# Designing a minibinder for a tRNA-intron endonuclease

An exposed β-strand offers backbone hydrogen bonds, but its partner must also suit the side chains around it. On the Methanobrevibacter tRNA-intron endonuclease, such a strand lay beside a largely nonpolar helix face and a cluster of acidic residues. All structures and outcomes here were predicted computationally, and no binding was measured.

Target sequence: MRGCLTDEIVTITIKEDLNQKAISLNQKSFFGKLEDGFLELSLIEAFYLMENGRLNIYNVDSDEKLEINYIREIIKKKGNYAKYCVYKDLKDRGYIIKTGFKYGSEFRLYERGKSPGDGHSEYLVKIIHEDYDINALDFASYVRVSHGVKKSLLMAVVDDEEDITYYKIEWTRP

Starting 64-residue binder: MKPRPMIIYKSKENEEKVKELKKEFEEEYGKENVEFIKIENIPGKKKHRLKVKEDGEEYEVIEV

This is the structural model for those sequences.
């Protein structure tokens, strides 16, 4: 499957029977956003598919095939590699993952075996590096946002070896 | 302004202590000024601690 990179978006053109795989990525696996005539992927989504041998990425202007290490370095330069590691880990576990941007989080997550058609996502995912001490004000803010939208907060602590520790966090009245 | 208590606890063994702290702190600070946050490590690798740091102004962090 072929995608073209522009900025941080990878676009797969949809033609009738030739791109049923692209339609299925969105409708059965819930990747990206299906637009009129194309599937739009975030760079993290596209890189996941590329690493799994399901997508080739090309420069939109030169039509040159881009290498895995080139895309990885773009993700690293943008400060998004920890975000990719968490994305990959959760995808490999079978979760459906969507952007959490409107909630100030990296992702929102559906419970395993659940999809957008089955109800609302259950978790907001925040990512921190192991060397980061989150201050109490920010911590309280993330927890309150999650509670306000009736989701649990999942904190992912990532190290330089790509290992991830997850914490489920809830605001309570004991 | 006096920092508000933020009480961080794990779900199981400490319920009775959390109830004591709740009574004590809510009486001293008022219910609306005491925060309770429950933390669970999800099953799997348990390699890194989640560290919550006081900023010195808004919250006093109490781990149970």
């Amino acid at each position: 499957m072929r995608g073209c990179l522009t900025d941080e978006i990878v676009t797969i053109t949809i033609k009738e029977d030739l791109n049923q795989k692209a339609i299925s990525l969105n409708q059965k696996s819930f990747f990206g956003k299906l637009e009129d005539g194309f599937l739009e992927l975030s760079l993290i989504e596209a890189f996941y598919l590329m690493e799994n041998g399901r997508l080739n990425i090309y420069n939109v202007d030169s039509d040159e095939k881009l290498e895995i290490n080139y895309i990885r370095e773009i993700i690293k330069k943008k400060g998004n590699y920890a975000k990719y590691c968490v994305y990959k880990d959760l995808k490999d576990r079978g979760y459906i993952i969507k952007t959490g941007f409107k909630y100030g989080s990296e992702f929102r997550l559906y419970e395993r075996g659940k999809s957008p058609g089955d109800g609302h996502s259950e978790y907001l995912v925040k990512i921190i590096h192991e060397d980061y001490d989150i201050n109490a004000l920010d911590f309280a803010s993330y927890v309150r946002v999650s509670h306000g939208v009736k989701k649990s907060l999942l904190m992912a602590v990532v190290d330089d070896e790509e290992d991830i520790t997850y914490y489920k966090i809830e605001w309570t009245r004991p | 302004m006096k920092p508000r208590p933020m009480i961080i606890y794990k779900s199981k063994e400490n319920e009775e202590k959390v109830k004591e702290l709740k009574k004590e702190f809510e009486e001293e600070y008022g219910k609306e000024n005491v925060e309770f946050i429950k933390i669970e490590n999800i099953p799997g690798k348990k390699k890194h601690r989640l560290k919550v740091k006081e900023d010195g102004e808004e919250y006093e962090v109490i781990e149970v």

The binder's second strand paired with target residues Y166 to T172, and the following loop crossed the acidic cluster toward the helix. Each variant was built on the baseline, the best design so far. Residues below are the binder's unless labelled as the target's.

## 1. K31Q

Loop residue K31 only grazed target R173. Predicted binding was essentially unchanged with glutamine, and the baseline stayed. Q31 remained just as peripheral, suggesting that this charge mattered little.

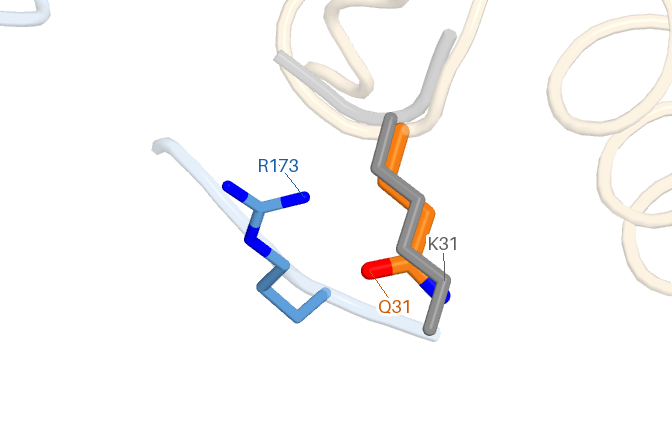
K31Q beside target R173, with the old side chain gray, the new one orange and the target blue. Only one of the repeated predictions is pictured each time, with dashes for its possible hydrogen bonds; the description keeps to bonds found in a majority of the models.

## 2. M6F, K31E, V52F

M6 and V52 both rested on target A136 and F139, while K31 skimmed target R173. The predicted effect was negative, and the variant was dropped. F6 kept methionine's partners, but F52 lost target A136 and L50 lost target M155. The added bulk may have displaced the loop.

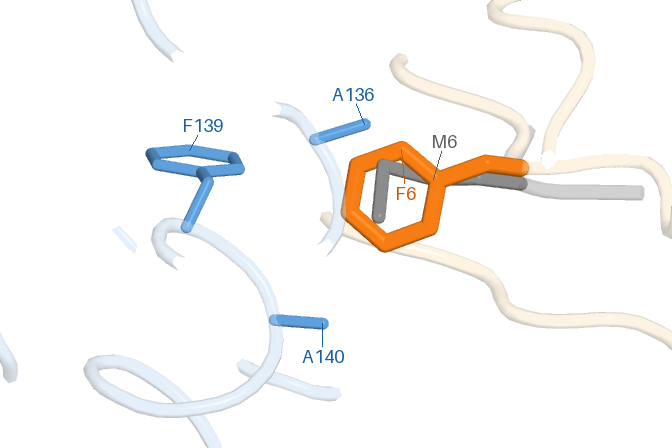
M6F with target A136, F139 and A140.

## 3. F36Y, N41G, H48Q

F36 lay against target P174, N41 hydrogen-bonded to the backbone of target Y166, and H48 to target E130 and D159. Predicted binding held level, leaving the baseline in place. Y36 retained the packing, G41 lost most contact, and Q48 bonded to target D159 and T165. Gains and losses may have cancelled.

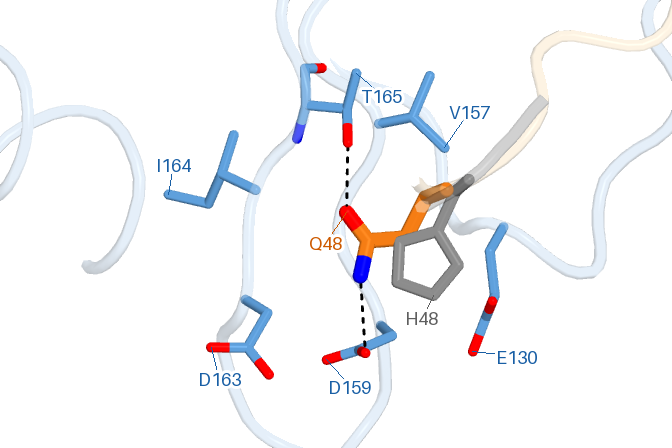
H48Q with target E130, D159, D163 and T165.

## 4. E26I, K38R, K45E, L50I

Helix residue E26 had no steady partner. K38 and K45 formed salt bridges with target E170 and D163, respectively, and L50 touched target F139, M155 and Y167. This variant was expected to be a weaker binder and was discarded. I26 reached target P174, R38 kept its bridge, and I50 traded target F139 for I169. E45 lost its bridge, making charge reversal near the acidic cluster one plausible cause.

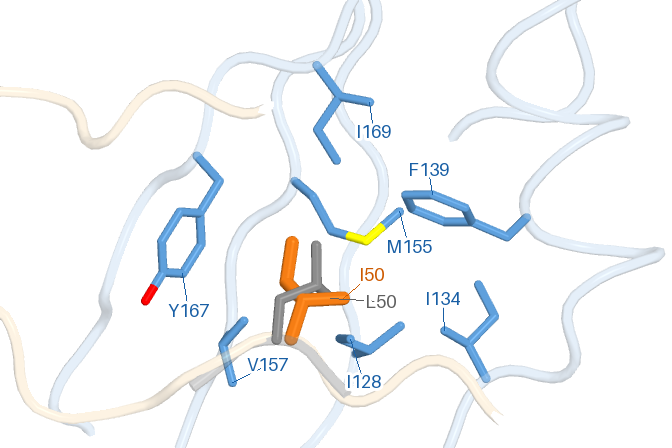
L50I with target F139, M155, Y167 and I169.

## 5. V34A, E35Q, I37A, K53L

V34 made no lasting contact, E35 formed a salt bridge with target R144, I37 covered target F139 and V143, and K53 lay against target D133. Predicted binding was much weaker, so the baseline stood. L53 preserved its contacts, but Q35 lost the bridge and A37 no longer reached target V143. These losses along the target helix probably contributed, though neither was isolated.

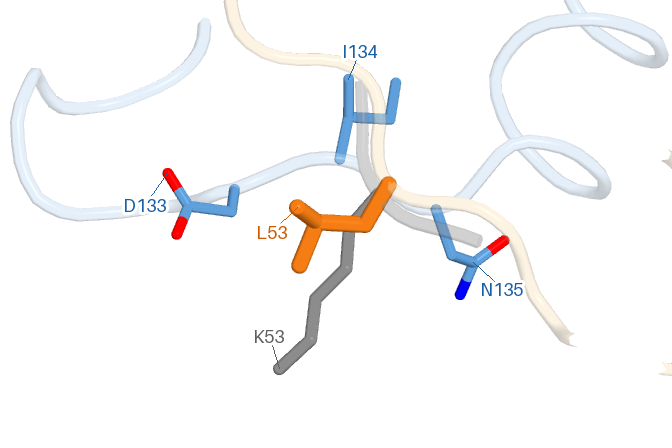
K53L with target D133, I134 and N135.

## 6. I8L, R49K, D55N

I8 brushed target F139, R49 target V157 and Y167, and D55 target L137. The predicted effect was neutral, and nothing was kept. All three conservative replacements stayed at the margin of the interface.

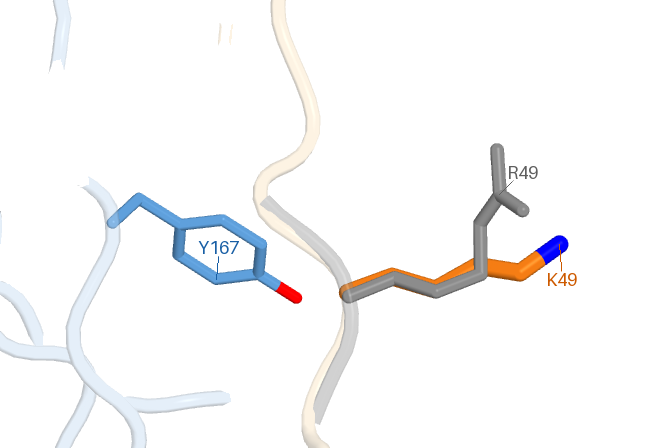
R49K beside target Y167.

## 7. E58M

E58, in the third strand, leaned on target L137. Methionine left predicted binding about the same and was not adopted. M58 made only glancing contact and L50 lost target F139, so neither interaction appeared decisive.

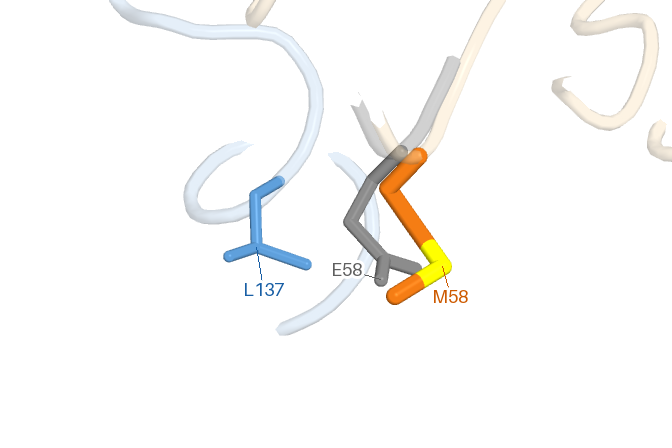
E58M beside target L137.

## 8. D55Y

Loop residue D55 sat at the fringe of target L137. No appreciable change in binding was predicted, and aspartate stayed. Y55 settled against target N135, a polar contact that perhaps offered the ring little benefit.

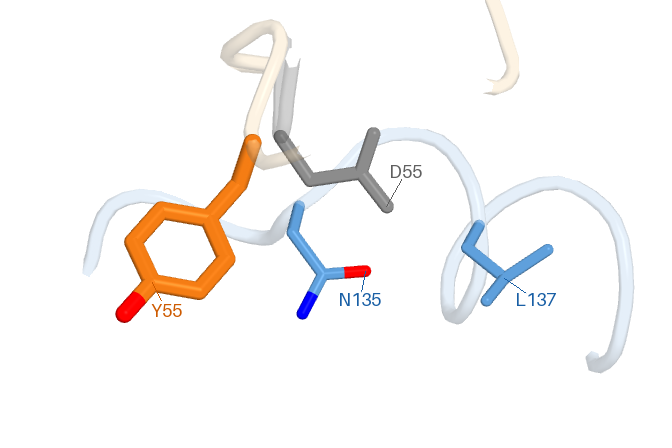
D55Y with target N135 and L137.

## 9. K47R, L50E, V52M

K47 formed salt bridges with target D159, E161 and D163, while L50 and V52 covered the nonpolar surface around target F139. The predicted effect was strongly negative, and the variant was rejected. It could not be placed reliably on the target, so its contacts were unknown. The cost of burying a glutamate at position 50 was a likely explanation.

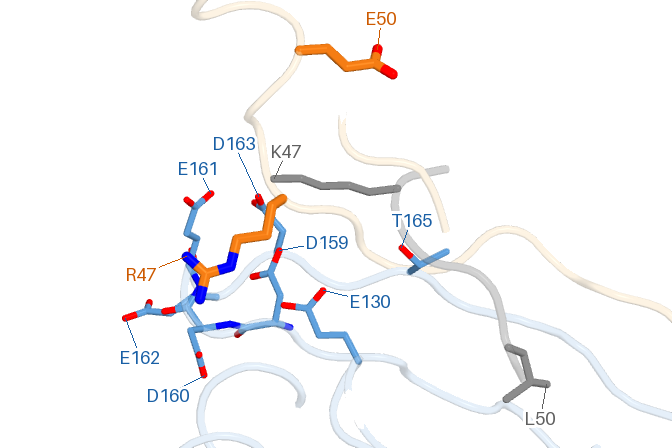
K47R and L50E laid onto the baseline pose, with target E130, D159, E161 and D163.

## 10. P43I

P43, at the end of the second strand, had no consistent target contact. Predicted binding was stronger, and this variant became the baseline. I43 packed against target R93, Y95 and Y166. The mutation probably helped by covering additional surface; it also freed a backbone NH, which proline lacks.

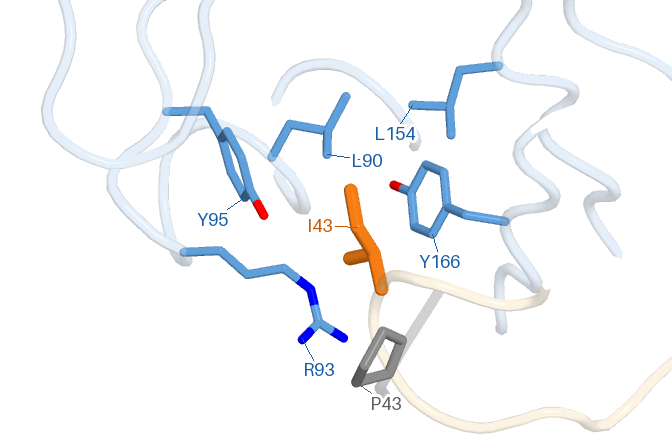
P43I with target R93, Y95 and Y166, the old binder laid onto the new pose.

## 11. E40S, I43N, K47R

E40 paired through its backbone with target K168, I43 held its new patch, and K47 engaged the acidic cluster. Expected binding was comparable, so the baseline remained. S40 kept the pairing, and R47 bridged only to target D163. N43 hydrogen-bonded to the backbone of target I164 and Y166, possibly compensating for reduced packing.

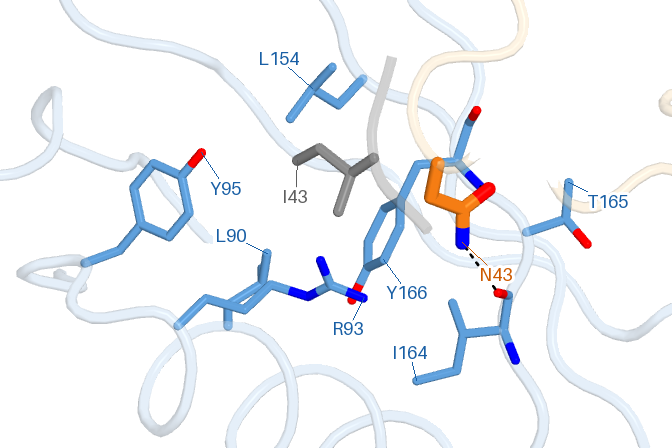
I43N with target R93, Y95, I164 and Y166.

## 12. N41V, K46V, H48K, Y59L

N41 bonded to target Y166, K46 skirted target T165 and Y167, H48 bonded to target E130 and D159, and Y59 covered target A136, L137 and A140. Weaker binding was predicted, and the mutations were abandoned. V41 and K48 lost those side-chain hydrogen bonds, and L59 fell short of target A140. Any of these losses could have contributed.

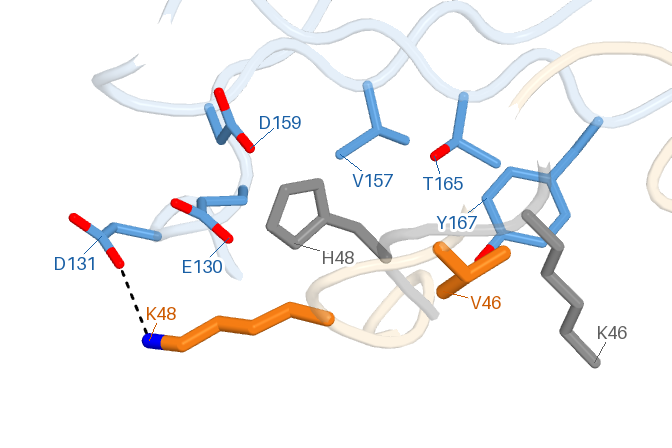
H48K and K46V with target E130, D159, T165 and Y167.

## 13. F36L, E40R, G44S

F36 rested on target P174, E40 paired with target K168, and G44 grazed target R93. This variant was expected to be a far weaker binder and was set aside. Strand pairing survived and S44 bonded to target T165, but both L36 and V18 lost target P174. Looser packing there may have mattered, as may the added positive charge or the loss of glycine's flexibility.

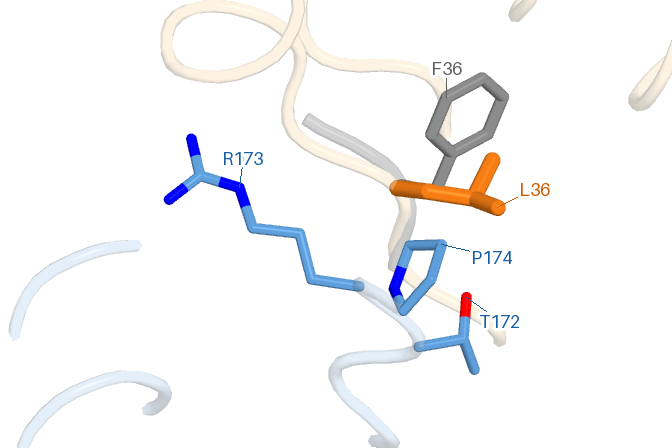
F36L with target T172, R173 and P174.

## 14. K38V

K38 met target E170 through both backbone pairing and a salt bridge. The predicted effect was negligible, and the baseline was retained. V38 kept the pairing and packed against target E170 and T172, suggesting that a strand-favoring side chain could substitute for the bridge.

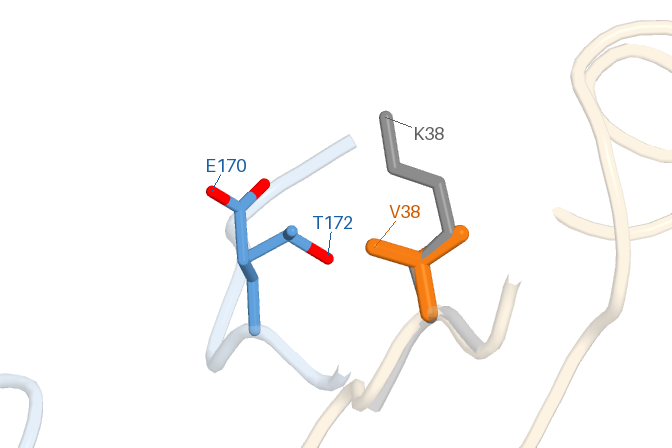
K38V with target E170 and T172.

## 15. S11A, N41L, K47D, L50I

S11 had no steady contact, N41 bonded to target Y166, K47 bridged the acidic cluster, and L50 touched target F139, M155, Y167 and I169. The predicted effect was positive, and all four mutations entered the baseline. L41 packed against target T165 and Y167, D47 hydrogen-bonded to target Y167, and I50 kept target M155 and Y167. I42 regained backbone pairing with target Y166. The contacts did not readily explain a gain despite K47's lost bridges, and no mutation could be credited alone.

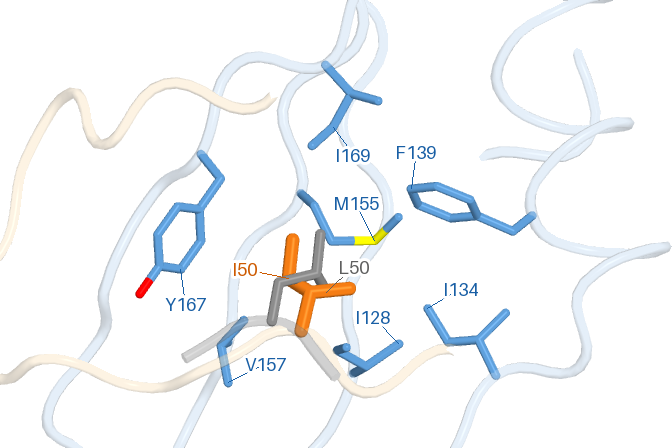
L50I with target F139, M155, Y167 and I169.

## 16. F36H, I43N, K51I, Y59F

F36 contacted target P174, I43 target R93 and Y166, K51 target D133, and Y59 the target helix. Predicted binding was weaker, so the baseline held. The replacements kept much the same partners, but Y9 and V18 lost target P174. The more polar H36 may have unsettled that corner.

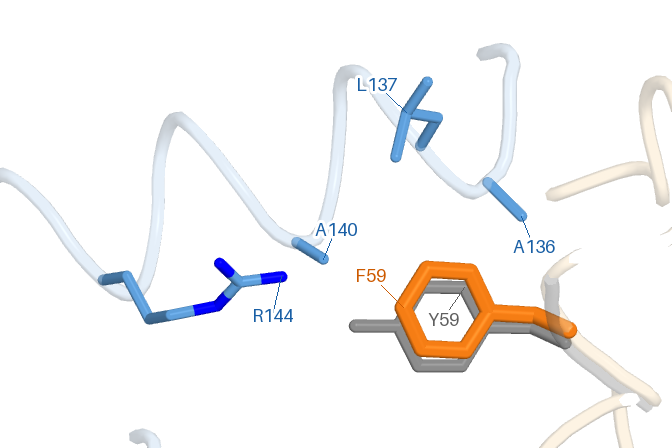
Y59F with target A136, L137, A140 and R144.

## 17. I37Y, K38V, G56P

I37 touched only target F139, K38 bridged to target E170, and loop residue G56 had no stable partner. The variant was expected to be a stronger binder and became the baseline. Y37 spread across target F139, A140, V143 and W171 and hydrogen-bonded to target R144. V38 packed against target E170 and T172, while P56 found no partner. Tyrosine's ring and hydroxyl plausibly suited this nonpolar patch with its polar rim, although I37Y was never tested alone.

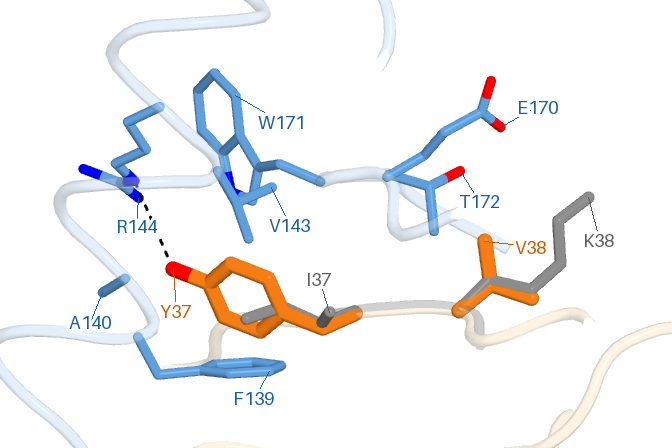
I37Y and K38V with target F139, V143, R144, E170 and W171.

## What this target wants from a binder

Variant 17 was the best overall, with much stronger predicted binding than the start. It carried S11A, I37Y, V38 in place of lysine, N41L, P43I, K47D, L50I and G56P.

Final sequence: MKPRPMIIYKAKENEEKVKELKKEFEEEYGKENVEFYVIELIIGKKDHRIKVKEDPEEYEVIEV

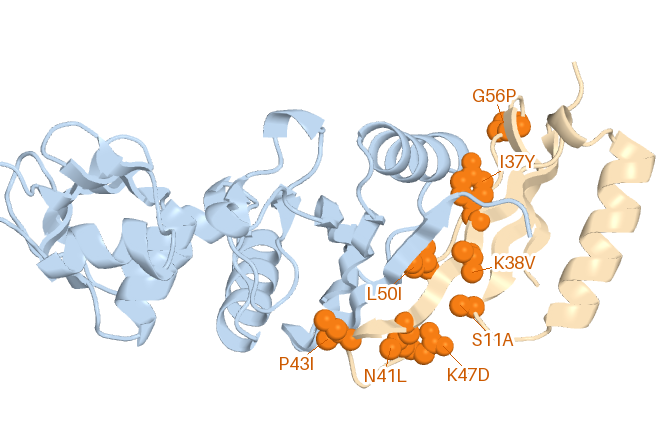
The final complex, with the target pale blue, the binder pale orange and side chains differing from the start as orange spheres.

The predictions favored a strand spanning positions 36 to 43, paired with the target's edge and bearing mostly nonpolar side chains. They favored phenylalanine or tyrosine at 36 against target P174, tyrosine at 37 and glutamate at 35 near target R144, and isoleucine over proline at 43. Valine suited 38, and leucine 41. M6, I50, V52 and Y59 covered the target helix and adjoining nonpolar surface. At the acidic cluster, position 48 accepted histidine or glutamine, and 47 did not need to be positive in a design where K46 supplied the salt bridges.

The predictions disfavored variants with a charge at 50, an acid at 45, lysine at 48, phenylalanines at 6 and 52, alanine at 37, or leucine or histidine at 36. Each of these came with other mutations, so the individual warnings remain inferences.